Researcher: The target is a DUF6894 family protein from Roseovarius, possibly a single domain of it: MAHFYFDVNDGRKRSVDDYGVTYNIKDEAKQAAMRELSLIIRDDLPDGERANYVVTVRDETSTPIYVVMAAVMGESLLEYT

The starting design is a 76-residue minibinder: SVERLLRSLSEFLDDISENVDYAKEMGFLSSEKVKQGFQAQLDSIQSALDRLDPDNPMVKEIRRKLREAKEKVGNN

Structure prediction before any mutation:
Amino acid sequence: MAHFYFDVNDGRKRSVDDYGVTYNIKDEAKQAAMRELSLIIRDDLPDGERANYVVTVRDETSTPIYVVMAAVMGESLLEYT
Amino acid sequence: SVERLLRSLSEFLDDISENVDYAKEMGFLSSEKVKQGFQAQLDSIQSALDRLDPDNPMVKEIRRKLREAKEKVGNN
């Protein structure tokens, strides 16, 4: 079992995780980071424009051990008709 | 509108640039996968700009910012 911290950066605000979560193995923390990213995008799905996220997993020594990134940008093509 | 699109691209580019700075500060920008991830995002902006009027002042400014961001990704 190990304790992991999940930081989120959206290009405007850096959210540092001071609480963390314990998992049995590192692979569970990697999956949790991907799930967190999916939930952030779903909940923050903007009224049109963009989402750019970096979720960083740190171990108990504050060392980054995994990162997942996502970028979403919506664009209307009606301006080209 | 083209102006709305350009504003969106500029803001998206600003967000990417901040995340590149963060990756550099945290020490993981040296990862090839991380660099490739940022490059893919920057290439997407380049592709959108290539469909627009190159003489538009906002297009020129965004191309300049894009060039600087690409250099940041490559010069860690």

How does it sit on the target?

Modeller: It has no reliable placement. Every structure and binding outcome here comes from computation rather than measurement.

Researcher: With D21L in the binder's first helix, what would you anticipate for binding?

Modeller: Essentially no predicted change. Leucine replaces a negative charge with a hydrophobic side chain, but the placement remains uncertain. The starting design stays the running best.

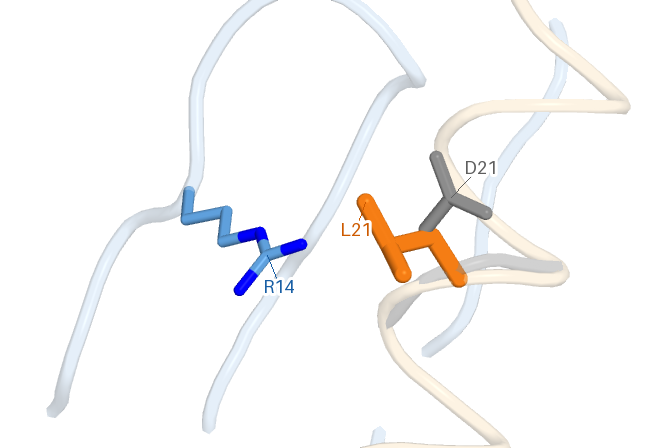
D21L with target Arg14, showing the old side chain in gray, the new in orange and the target's residues in blue. Each close-up shows one of several predicted models, with close polar atoms joined by dashes; the text goes by what most predictions agree on, which may be fewer bonds.

Researcher: Does the mutant with D15W and Y22I retain less affinity than the running best?

Modeller: Yes, it is predicted to retain less. The first helix gains a bulky ring at one position and loses a ring and hydroxyl at another. Neither design docks convincingly, and neither change can be blamed alone.

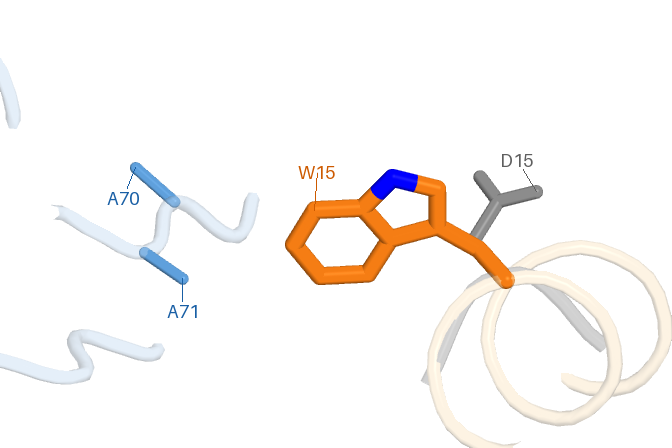
D15W with target Ala70 and Ala71, the old binder laid onto the new pose.

Researcher: Estimate whether L5G improves, impairs or maintains binding.

Modeller: It likely maintains it. Glycine tends to loosen helices, but this first-helix change leaves no dependable contacts to interpret, and it is not kept.

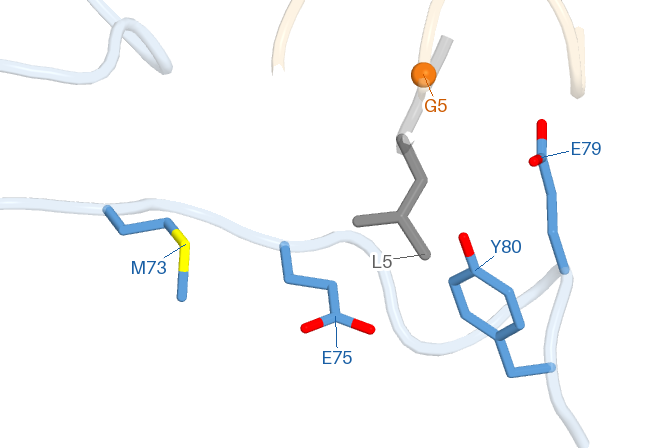
L5G with target Met73, Glu75, Glu79 and Tyr80.

Researcher: Is M26Y with F38V enhancing, neutral or detrimental for affinity?

Modeller: Detrimental, in the prediction. The first helix gains an aromatic ring and the second loses one. With no settled pose, the cause is unclear.

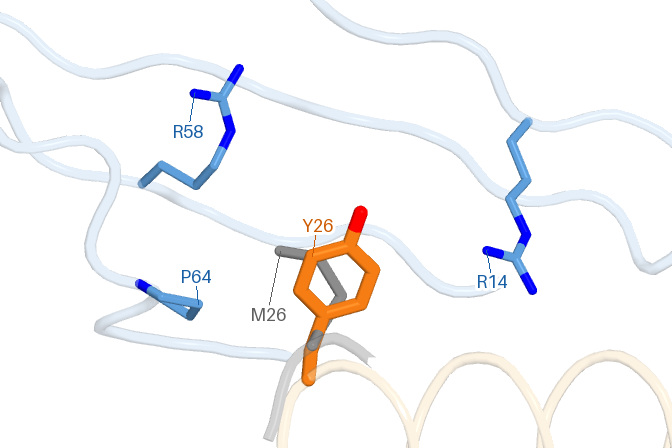
M26Y with target Arg14, Arg58 and Pro64.

Researcher: Is the E18T mutant a stronger or weaker binder than the running best?

Modeller: Neither, it is modelled as about on par. A short, neutral threonine in the first helix leaves the docking unresolved, so the starting design stands.

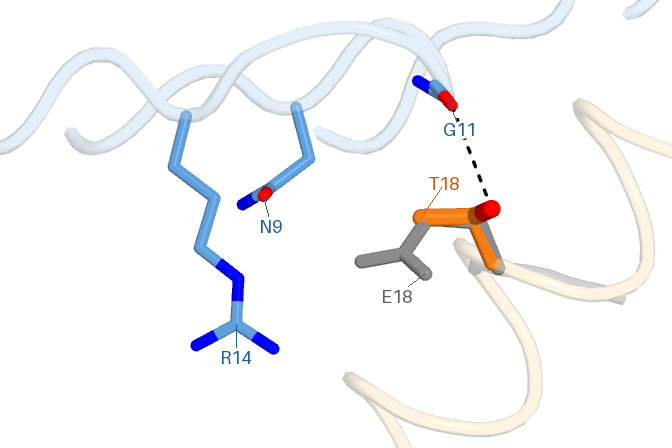
E18T with target Asn9, Gly11 and Arg14.

Researcher: Is D15R with N19Q better, worse or the same for binding?

Modeller: Better, by prediction, and a defined pose appears. From the binder's first helix, Gln19 hydrogen bonds to the backbone of target strand residues Asn9 and Asn52 and to the Asn52 side chain, while resting against Gly11, Asn52 and Val54. Its extra length over asparagine may bring the amide within reach. Binder Arg15 lies against target loop residues Gly11 and Arg12, despite the latter's like charge. Neither change can take sole credit, and both enter the running best.

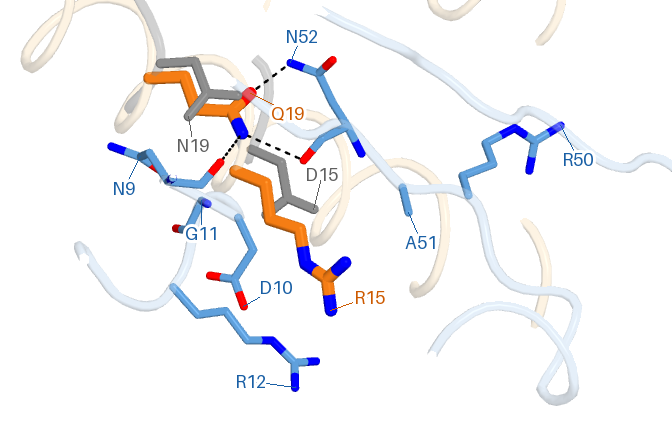
N19Q and D15R with target residues including Asn9, Gly11, Arg12 and Asn52.

Researcher: What would you anticipate from E25Q?

Modeller: A large predicted decline. Glu25, in the binder's first helix, forms a salt bridge with target loop residue Arg14. Glutamine has a similar size but no charge, and the pose becomes uncertain, suggesting that the charge matters.

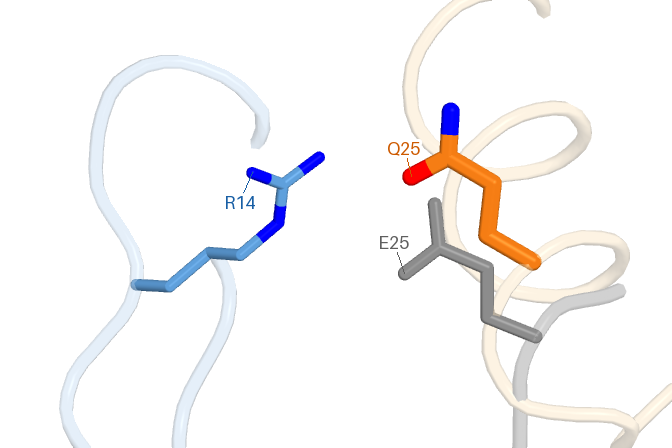
E25Q with target Arg14.

Researcher: Does the E25V mutant retain less affinity than the running best?

Modeller: Yes, far less is expected. Valine cannot pair with target Arg14 and suits a helix less well, which may be why the mutant has no clear placement.

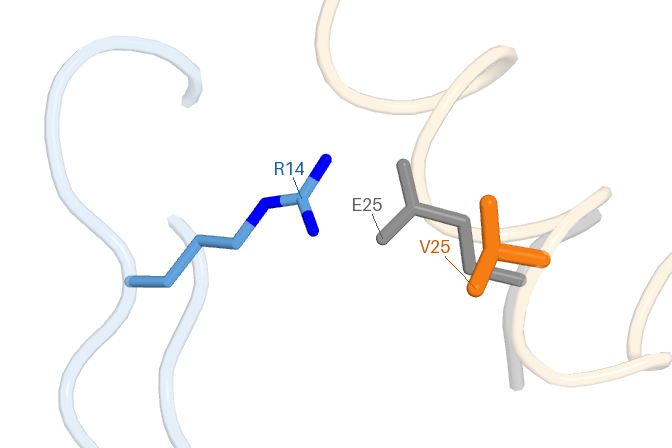
E25V with target Arg14, the mutant laid onto the earlier design's pose.

Researcher: Would E25K improve, impair or maintain binding?

Modeller: It is predicted to impair it severely, and no trustworthy pose remains. Lysine puts a positive charge where glutamate pairs with target Arg14, plausibly turning attraction into repulsion.

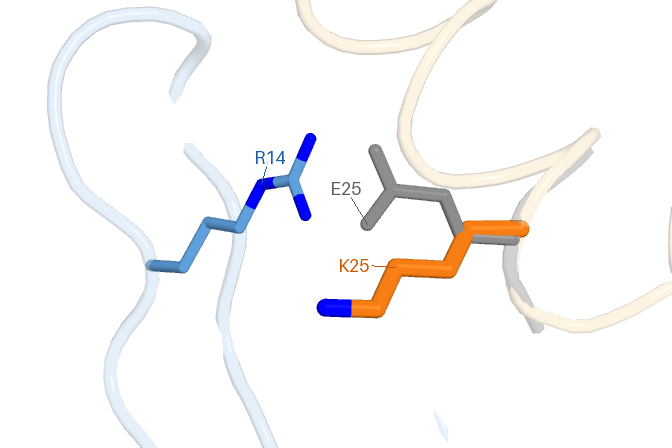
E25K with target Arg14, the mutant laid onto the earlier design's pose.

Researcher: How would you classify the effect of Q19H on affinity?

Modeller: Detrimental, as modelled. Binder Gln19 bonds to target Asn9 and Asn52, whereas the histidine mutant docks ambiguously. Histidine can form hydrogen bonds too, but its ring probably cannot match the amide's geometry.

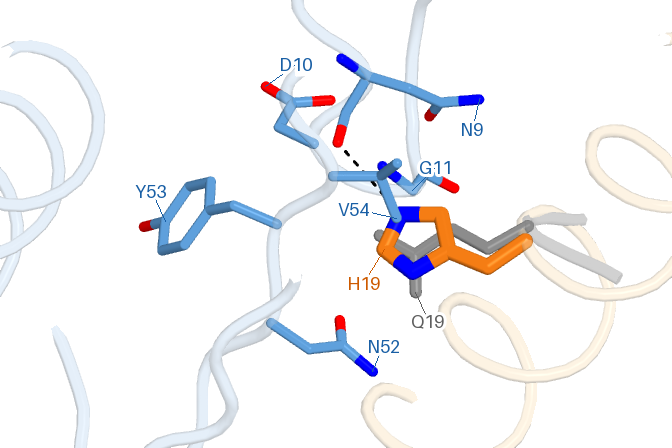
Q19H with target residues including Asn9, Gly11, Asn52 and Val54.

Researcher: Does D21R make a stronger or weaker binder?

Modeller: A stronger one, in the prediction. Both side chains only graze target Arg14, so direct contact does not explain it. Nearby, binder Glu18 and Gln19 gain hydrogen bonds to target Asn9. Gln19 also settles against Asn9, giving up its packing and backbone bond with target Asn52. D21R joins the running best.

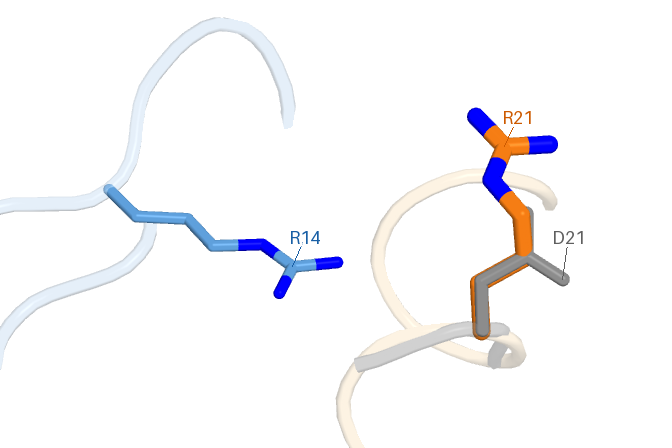
D21R with target Arg14.

Researcher: Is the S44M mutant better, worse or the same?

Modeller: About the same in computed binding. Ser44, in the binder's second helix, just brushes target Met73, while methionine rests against it. Elsewhere, backbone hydrogen bonds shift, and binder Leu9 and Phe12 lose contact with target Arg50 and Ala51, respectively. Gains and losses may cancel, and Ser44 stays.

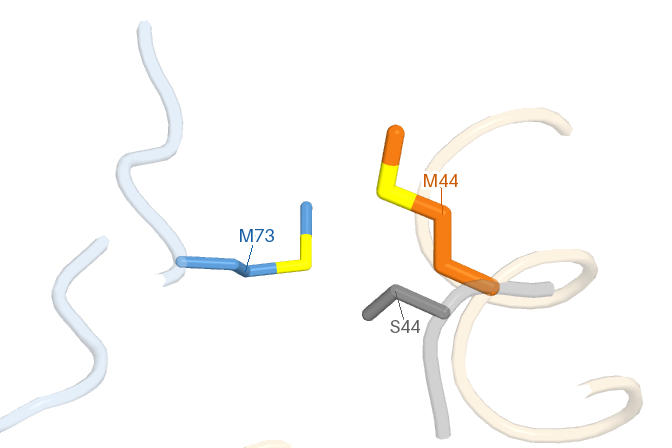
S44M with target Met73.

Researcher: If E25F goes into the binder, what do you expect?

Modeller: A steep decline in predicted binding. The salt bridge to target Arg14 goes, along with any reliable pose. Aromatic rings can stack with arginine, but that appears to be no substitute here.

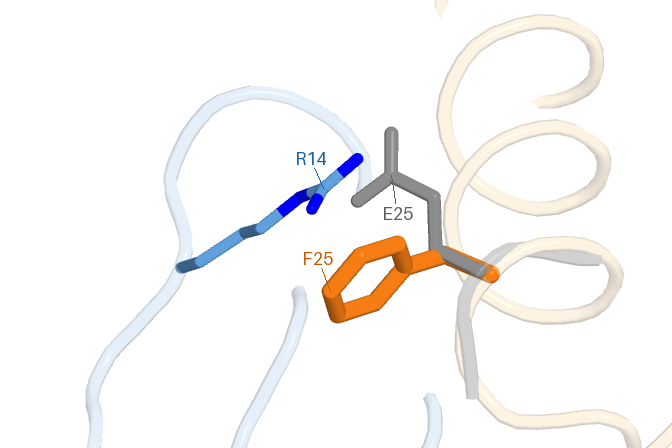
E25F with target Arg14, the mutant laid onto the earlier design's pose.

Researcher: Does Q19Y leave less affinity than the running best has?

Modeller: Yes, much less is predicted. Binder Gln19 fits against target Asn9, Gly11 and Val54 and bonds to Asn9 and Asn52. The mutant's placement is unresolved, perhaps because tyrosine is too bulky and lacks the amide.

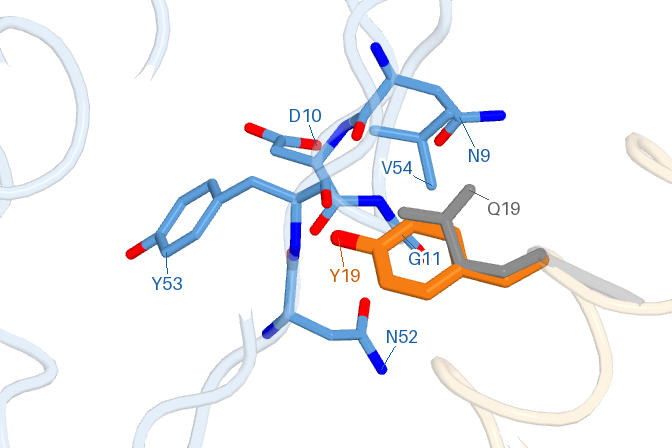
Q19Y with target residues including Asn9, Gly11, Asn52 and Val54, the mutant laid onto the earlier design's pose.

Researcher: What is your estimate for E25D?

Modeller: It likely impairs binding. Aspartate keeps the salt bridge to target Arg14, but binder Arg15 loses its hydrogen bond to the target's Asp10 backbone, and binder Gln19 loses one to target Asn9. The shorter side chain may shift the helix to reach its partner. Glu25 stays.

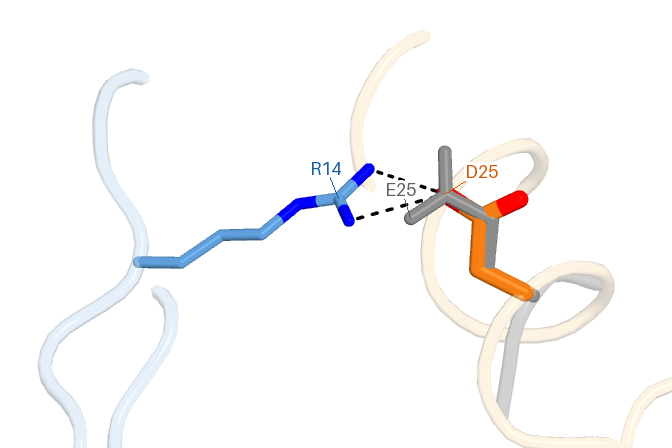
E25D with target Arg14.

Researcher: Is Q41N enhancing, neutral or detrimental?

Modeller: Strongly detrimental to modelled affinity. Gln41, in the binder's second helix, hydrogen bonds to target Asn52 and lies against Ala71. Asparagine keeps the amide but may fall short, and the pose is no longer dependable.

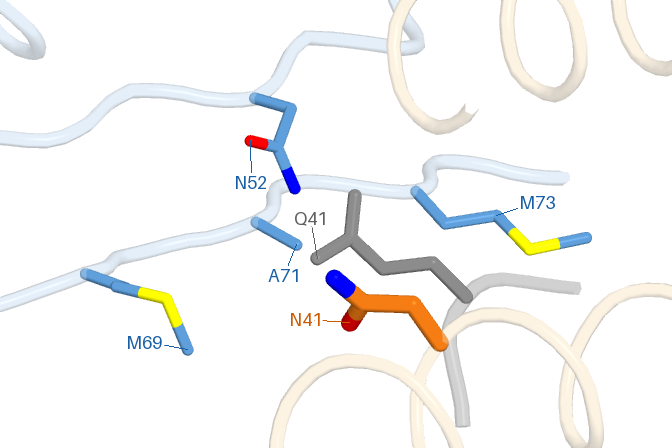
Q41N with target Asn52, Met69, Ala71 and Met73.

Researcher: Is the L52H mutant stronger or weaker than the running best?

Modeller: Much stronger, by prediction. Neither leucine nor histidine at this binder loop position touches the target consistently, so the effect seems indirect. Binder Arg15 and Gln19 gain hydrogen bonds to the backbone of target Arg50 and Asn52, respectively, and binder Ile16 meets Asn52. Meanwhile Arg15 loses its contacts with target Asp10 and Ala51, and binder Phe12 leaves target Met73. These shifts do not clearly explain so large a gain. The change is kept.

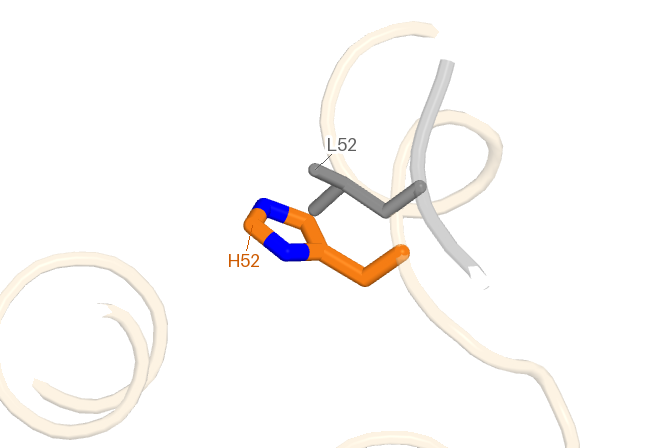
L52H, with no target residue near enough to draw.

Researcher: Which design is best overall?

Modeller: The one carrying D15R, N19Q, D21R and L52H, which has a confidently modelled interface and far better predicted binding than the start: SVERLLRSLSEFLDRISEQVRYAKEMGFLSSEKVKQGFQAQLDSIQSALDRHDPDNPMVKEIRRKLREAKEKVGNN

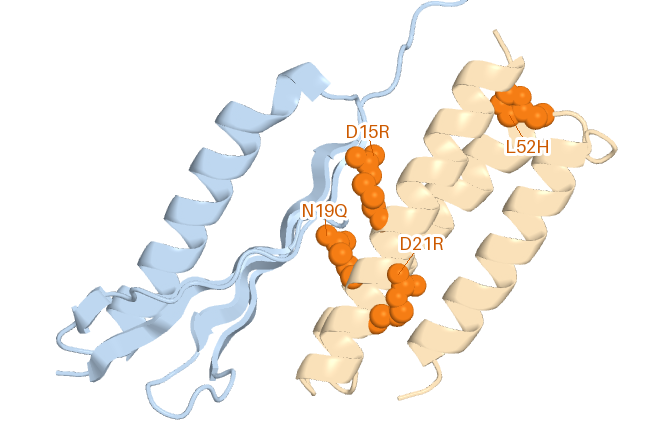
The final complex, with the target pale blue, the binder pale orange and side chains that differ from the start as orange spheres.

Researcher: What does this target want from a binder?

Modeller: The predictions favor a first helix with polar side chains of suitable charge and reach. Glutamate at binder position 25 pairs with target Arg14, as does Glu18, although threonine at 18 is tolerated in the starting design. Glutamine at 19 bonds to target Asn9 and Asn52. Around them, binder Leu9, Phe12 and Ile16 cover the target strand from Arg50 to Asn52, binder Arg15 bonds to the Arg50 backbone, and binder Tyr22 lies against target Asn9 and Arg14 while bonding to Thr56.

Further along, binder Phe28 makes hydrophobic contact with target Val67, and binder Val34 and Phe38 with target Met69. Binder Ser44 bonds to target Arg50, and binder Arg51 pairs with target Glu75. Most of these supporting contacts are not tested singly.

The predictions also favor arginine at binder position 21 and histidine at 52, apparently indirectly, and keeping Gln41, though it is not among the final design's steady contacts. They argue against removing or reversing the charge at 25, shortening the side chain at 25 or 41, and putting histidine or tyrosine at 19.